The target is the toxin HicA from the Parcubacteria group: MPKQKPLSGKEVIKIFESHGFQIKRSVGSHVRLTLFQDGNSYHITIPLHDELKKGTLHSIIKDFELSFGKEETNKWFFN

The starting nanobody, numbered sequentially like the target, is: QVQLVESGGGLVQVGGSLRLSCVVSGSFSSLAVMGWYRQAPGKRREMVADITWDGDTDYAGSVKGRFTISRDNAKKTSYLQMNNVKPEDTGVYYCRLESMRLYWGQGTQVTVSS

Predicted starting complex, target first:
Amino acid sequence: MPKQKPLSGKEVIKIFESHGFQIKRSVGSHVRLTLFQDGNSYHITIPLHDELKKGTLHSIIKDFELSFGKEETNKWFFN
Amino acid sequence: QVQLVESGGGLVQVGGSLRLSCVVSGSFSSLAVMGWYRQAPGKRREMVADITWDGDTDYAGSVKGRFTISRDNAKKTSYLQMNNVKPEDTGVYYCRLESMRLYWGQGTQVTVSS
Repeated sequence: MPKQKPLSGKEVIKIFESHGFQIKRSVGSHVRLTLFQDGNSYHITIPLHDELKKGTLHSIIKDFELSFGKEETNKWFFN
Repeated sequence: QVQLVESGGGLVQVGGSLRLSCVVSGSFSSLAVMGWYRQAPGKRREMVADITWDGDTDYAGSVKGRFTISRDNAKKTSYLQMNNVKPEDTGVYYCRLESMRLYWGQGTQVTVSS
């Protein structure tokens, strides 16, 4: 089974930014990201931790996959 | 389908307290942000407070120190505790769920009377 990469919040934010998300704001230890596409807005919040909890990262990966598909998700989030 | 149901609105005297609740049903992201917005007559809908799944909060400057947002993830519920209310707090209060998309409740009226 492919394994999730251990990733920091900053690394995940950069992945989302490279796919068109923009930082909406930072609140406490979280960064709010927004993508505007085809008249819709998409929103995700990423914790700024040096290493994201596996459960949190799993949820982020699921949300990313809904937007960008399995192949792109494997490229960025899995070994 | 995601549905949001507010409760707890009503009439409250200046300086008093009121607690709003929003129950979310349906399937949504475990990373969802829960929040409260309000709209006074003739004004834009404005952010009041929001809270992340792990407890980080944000407040509008006009309510900071008086209002507290909290959530119970097991009950899929957010709460807005309104203390020391002022006439300018009058409006329709909407709960909001940010779960990749935005979802809104139908609103609950809060009226602050002297």

All structures and binding effects described here are computed, and none is measured in the laboratory.

As a result of Glu98His/Leu102Asn in the nanobody's CDR3, predicted affinity decreases sharply. Both original side chains lie against target His43. His98 keeps that contact, while Asn102 instead hydrogen-bonds to the backbone of target Ser41. The nanobody shifts, and despite new contacts elsewhere, CDR1 loses its hydrogen bonds to target Ser59 and Asp63, which may explain the drop. The starting design remains the parent, the design on which the next trial builds.

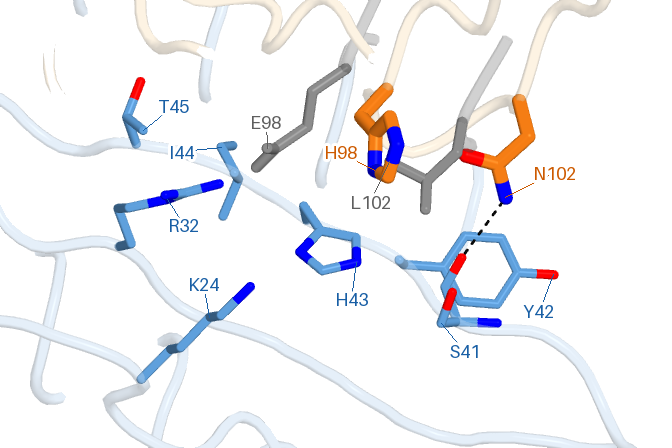
Glu98His/Leu102Asn near target Ser41 and His43, with old side chains gray, new ones orange and target residues blue. These views use one predicted model apiece and draw its polar contacts as dashes; some don't hold up in repeat predictions, and the text doesn't count them.

With Thr57Val/Asp58Tyr in CDR2, affinity for the target is expected to decrease. Position 57 makes no lasting contact in either form. Tyr58 stays against target Val27 and hydrogen-bonds to its backbone, but target Arg25 loses its salt bridges to both Asp58 and Asp50 of the binder. A neutral hydrogen bond is probably a poor substitute for that charge pairing.

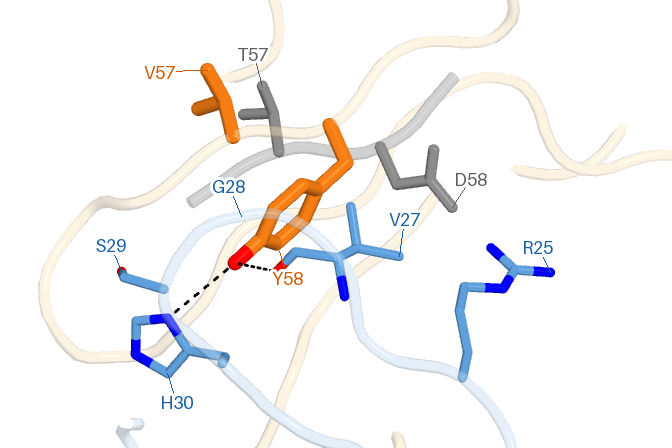
Thr57Val/Asp58Tyr near target Arg25 and Val27.

For Glu98Thr/Arg101Thr, predicted binding is much lower. In the parent, Glu98 rests on target His43, and Arg101 lies along target Asn40 and Tyr42, hydrogen-bonding to the former. Threonines have less reach, but the variant cannot be placed reliably, so its contacts are unknown.

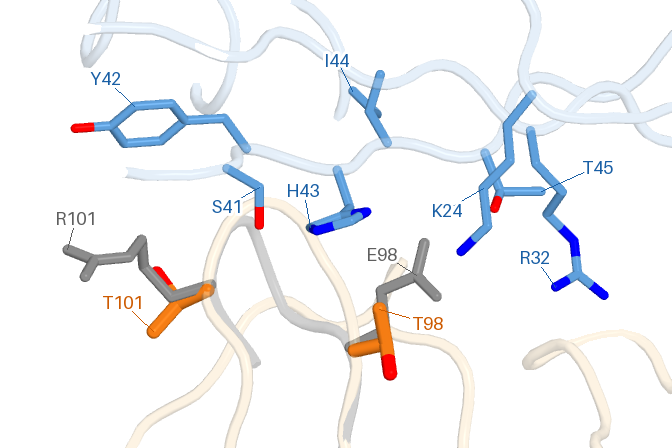
Glu98Thr/Arg101Thr laid onto the parent's pose, near target Tyr42 and His43.

As a result of Asp56Phe/Arg101Ala, predicted affinity increases, and this variant becomes the parent. In CDR2, Phe56 gives up the aspartate's hydrogen bonds to target Ser29 and His30 but still lies against His30. Ala101 loses target Asn40 and only grazes Ser41 and Tyr42, while binder Met100 gains contact with target Ile44. A nonpolar neighbor may suit the His30 ring, though either mutation could supply the gain.

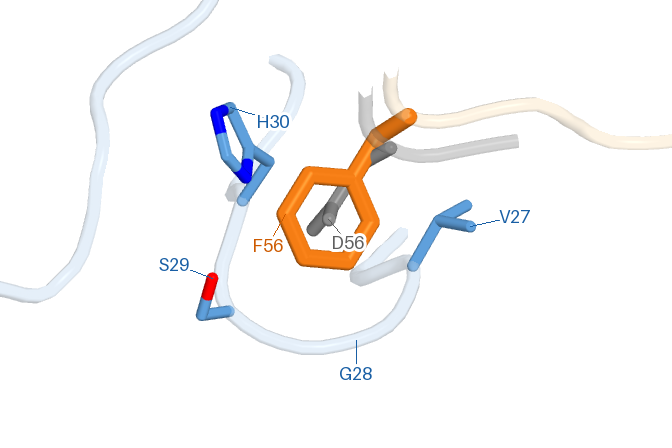
Asp56Phe near target Val27, Ser29 and His30.

With Ser30Leu/Leu31Gly in CDR1, affinity is expected to fall steeply, and no dependable pose emerges. The parent's Ser30 hydrogen-bonds to target Ser59, and its Leu31 nestles against target Ile44, Ser59 and Ile60. The mutations remove both a hydroxyl and a likely hydrophobic anchor.

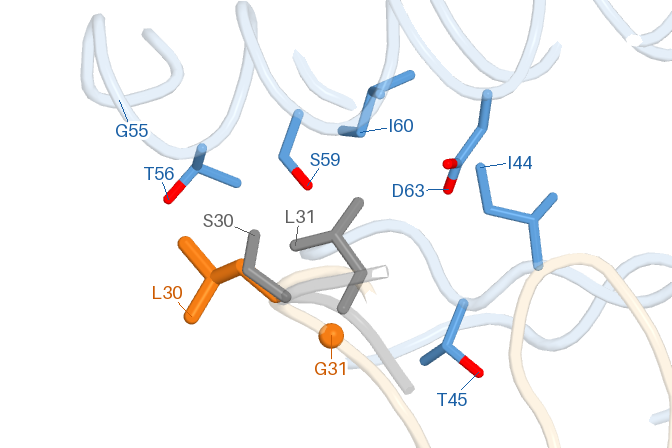
Ser30Leu/Leu31Gly near target Ile44, Ser59 and Ile60.

For Ser29Leu/Ala101Ile, modelled binding is far lower. Leu29 loses the serine's hydrogen bond to target Asp63 and finds no steady partner, while Ile101 merely brushes target Ser41. Binder Val33 gains target Thr45, but binder Met100 leaves target Ile44, and binder Arg96 comes close to target Arg32, where like charges may repel.

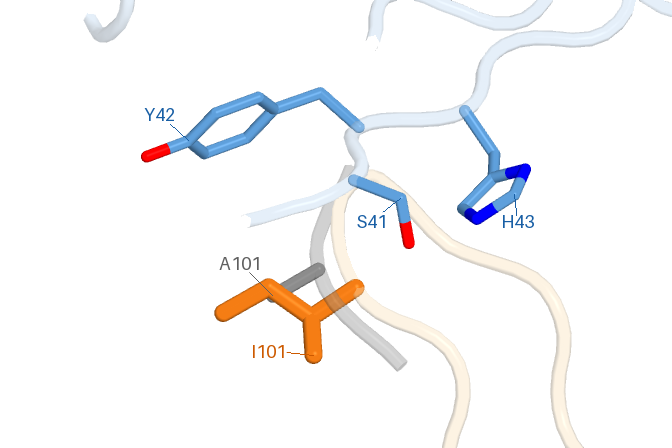
Ala101Ile near target Ser41, Tyr42 and His43.

As a result of Val33Trp/Leu102Thr, computed affinity decreases greatly. Val33 in CDR1 touches target Arg32, and tryptophan extends this to Arg25, Val27 and Thr45, with a hydrogen bond to the last. However, binder Asp50 loses its salt bridge to Arg32, and Thr102 scarcely reaches target His43. The extra surface apparently cannot repay those losses.

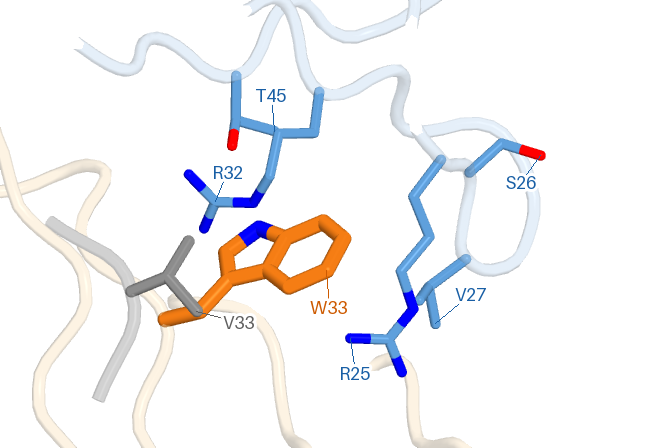
Val33Trp near target Arg25, Val27, Arg32 and Thr45.

With Glu98Asp alone, affinity is predicted to drop sharply. The shorter acid still touches target His43 and adds a salt bridge to target Arg32, while binder Ser99 gains a backbone hydrogen bond to His43. These contacts look favorable and do not explain the result.

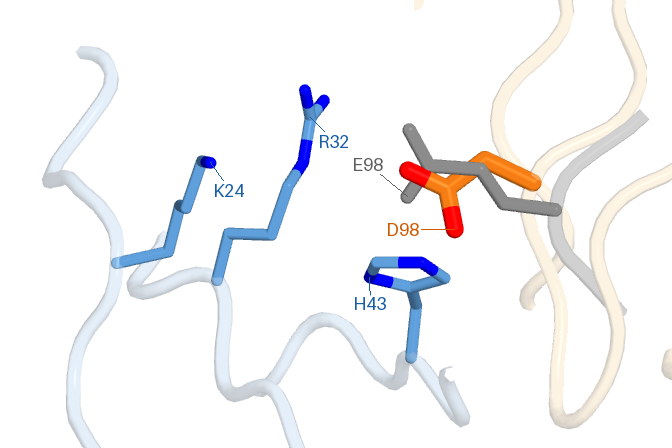
Glu98Asp near target Lys24, Arg32 and His43.

For Trp53Phe/Leu102Ile, predicted binding is lower. The smaller CDR2 ring keeps target Pro47 and adds Thr56, and Ile102 stays on target His43, but binder Met100 loses target Ile44. Both swaps preserve chemical character, so the cost may lie in shape.

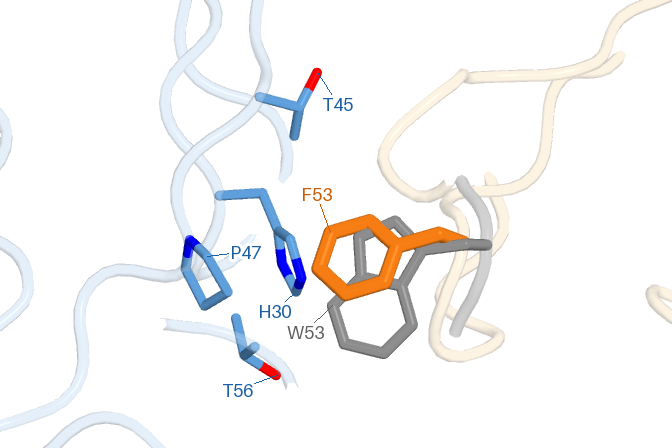
Trp53Phe near target Pro47 and Thr56.

As a result of Leu31Met/Arg96Lys, modelled affinity decreases steeply. Met31 keeps target Ser59 and Ile60 but exchanges Ile44 for Thr56. In CDR3, Lys96 avoids the arginine's close approach to the positive target Lys24, yet binder Glu98 loses target His43. Poorer packing on the target strand bearing His43 and Ile44 may outweigh any relief from repulsion.

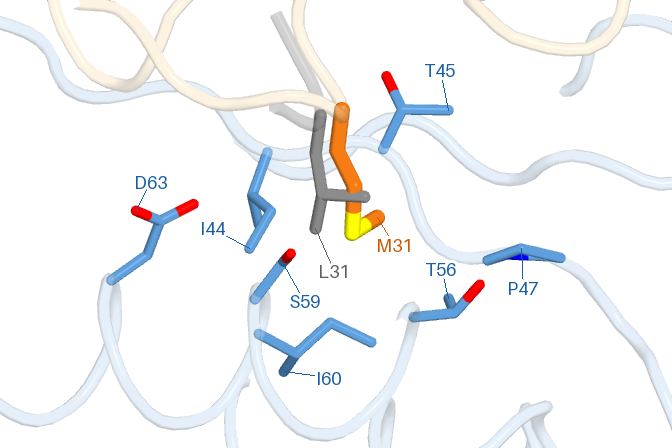
Leu31Met near target Ile44, Thr56, Ser59 and Ile60.

With Leu31Asp/Leu102Thr, affinity is expected to fall a long way, and the binding pose is uncertain. In the parent's arrangement, Asp31 would bring a charge against target Ile44 and Ile60, which is usually costly. Thr102 would also offer target His43 less surface than leucine does.

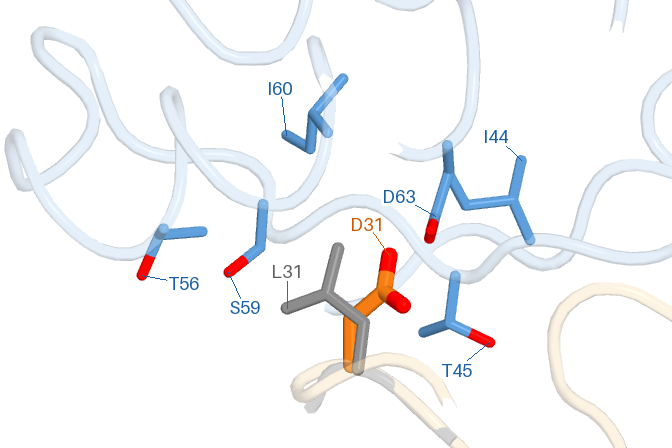
Leu31Asp laid onto the parent's pose, near target Ile44, Ile60 and Asp63.

For Asp54Glu/Phe56Val in CDR2, predicted binding is lower. Glu54 lies against target His30 and hydrogen-bonds to it, just as the aspartate does. Val56 keeps His30 and adds target Val27, and binder Thr52 gains a hydrogen bond to His30. No contact is lost, so the cause is unclear, though the longer acid may be costlier to hold in place and valine may bury less surface.

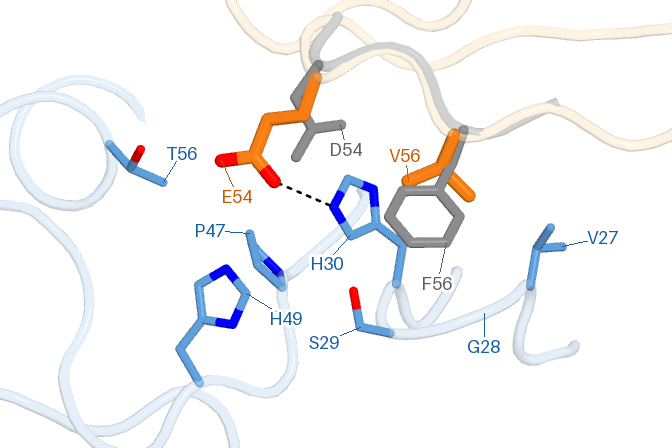
Asp54Glu/Phe56Val near target Val27, His30 and Pro47.

As a result of Leu31Ser/Asp54Leu, computed affinity decreases greatly, with no trustworthy complex to inspect. Serine is probably too small and polar to replace leucine against the target's isoleucines. Leu54 cannot make the side-chain hydrogen bond that Asp54 forms with target His30.

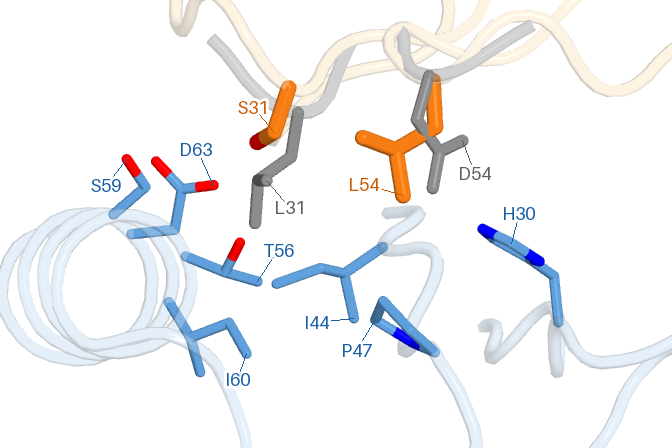
Leu31Ser/Asp54Leu laid onto the parent's pose, near target His30, Ile44 and Ile60.

With Asp54Tyr/Leu102His, affinity is expected to drop sharply, and the nanobody finds no convincing position on the target. The parent's Asp54 holds target His30, and its Leu102 rests on target His43. Rigid rings may fit poorly beside either histidine, but this trial cannot separate the two mutations.

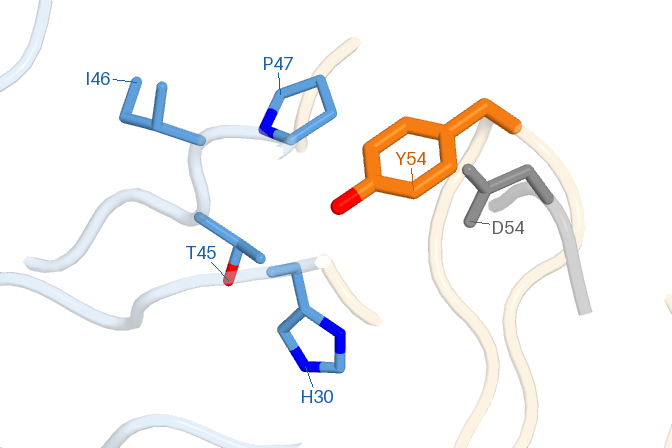
Asp54Tyr near target His30, Thr45 and Pro47.

For Ser29Asp/Leu31Tyr, modelled binding is far lower, and the pose is again unresolved. In the parent's geometry, Asp29 would face target Asp63 with a like charge where serine offers a hydrogen bond. Tyr31 may also be too large for the space between target Ile44, Ser59 and Ile60.

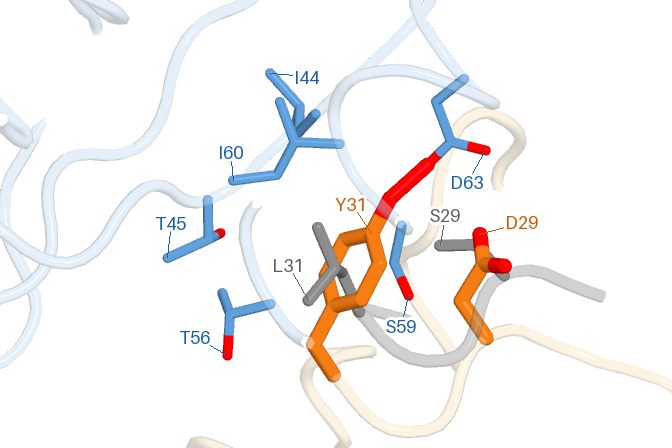
Ser29Asp/Leu31Tyr near target Ile44, Ser59, Ile60 and Asp63.

As a result of Thr52Asn/Phe56His in CDR2, predicted affinity decreases steeply. Thr52 lies against target His30, whereas Asn52 hydrogen-bonds to target Arg32 instead. His56 stays on His30, but binder Met100 loses target Ile44. Both mutations make the surroundings of His30 more polar, which may weaken the packing there.

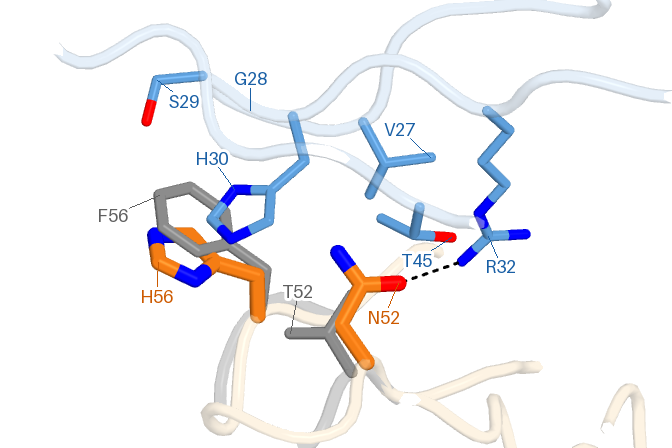
Thr52Asn/Phe56His near target His30 and Arg32.

With Phe56Ile alone, affinity for the target is expected to increase, and the variant becomes the parent. Isoleucine keeps the contact with target His30 and adds target Val27, so a branched aliphatic chain seems to fit this patch better than a flat ring. Valine reaches the same two residues in the unsuccessful Asp54Glu/Phe56Val trial, which suggests that isoleucine's extra carbon matters, that Glu54 is harmful, or both.

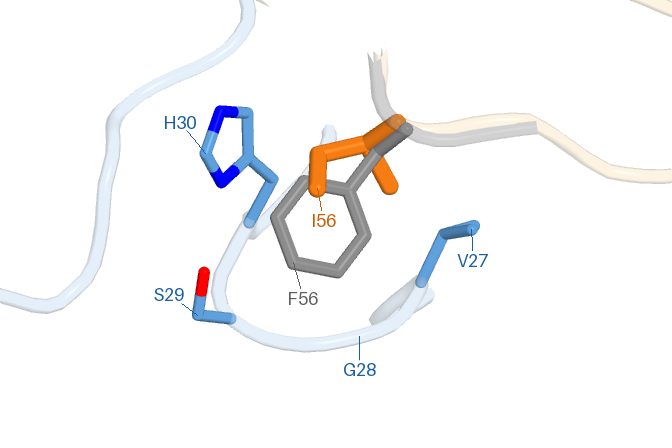
Phe56Ile near target Val27 and His30.

For Leu31Ile/Met100Tyr, predicted binding is higher, and both mutations are kept. In this parent Leu31 touches only target Ser59 and Ile60, and Ile31 adds Ile44 and Thr56. In CDR3, Tyr100 retains the methionine's backbone hydrogen bond to target His43 and its contact with Asp63. It leaves target Ile44 but spreads across Phe21, Tyr42, Leu66 and Ser67, hydrogen-bonding to the last. Fuller packing between the target's strand and helix probably outweighs the lost hydrogen bond from binder Ser29 to target Asp63, though each mutation's share is unknown.

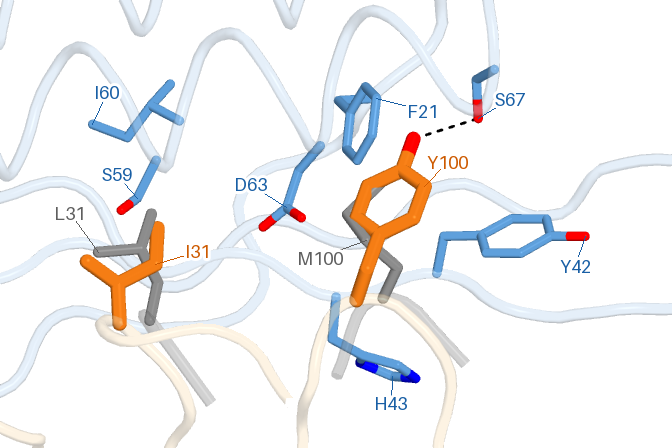
Leu31Ile/Met100Tyr near target Phe21, Tyr42, Ile60, Asp63 and Ser67.

The best design overall carries Leu31Ile/Asp56Ile/Met100Tyr/Arg101Ala. It is predicted to bind far better than the starting nanobody, through a confidently modelled interface, and its sequence is: QVQLVESGGGLVQVGGSLRLSCVVSGSFSSIAVMGWYRQAPGKRREMVADITWDGITDYAGSVKGRFTISRDNAKKTSYLQMNNVKPEDTGVYYCRLESYALYWGQGTQVTVSS

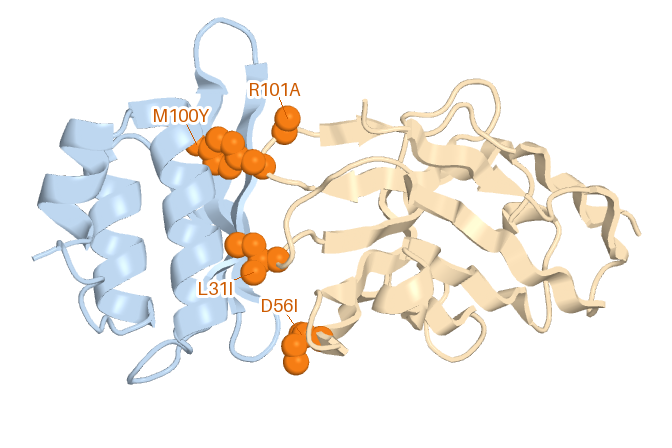
The final complex, with the target pale blue, the nanobody pale orange and the side chains that differ from the start as orange spheres.

The predictions favor a binder that packs closely between this target's strand and helix. That means a branched aliphatic side chain at binder position 31, against target Ile44 and Ile60, and a tyrosine at 100 that reaches target Phe21, Tyr42 and Leu66 while its backbone pairs with His43. Around target His30, they favor isoleucine at binder position 56, alongside the original Thr52, Trp53 and Asp54. They also favor keeping binder Asp50 and Asp58 opposite the target's Arg25 and Arg32, binder Glu98 and Leu102 against target His43, and binder Ser30 bonded to target Ser59. A small alanine suffices at 101.

The predictions argue against shortening Glu98, even for a new salt bridge. They also disfavor tiny, polar, charged, aromatic or unbranched residues at 31, bulk at 33, and replacements for Asp54 or Leu102, though that evidence comes from paired mutations. Added contacts alone do not guarantee a predicted gain, and both variants that gain them while breaking the existing salt bridges to the target's arginines fare worse.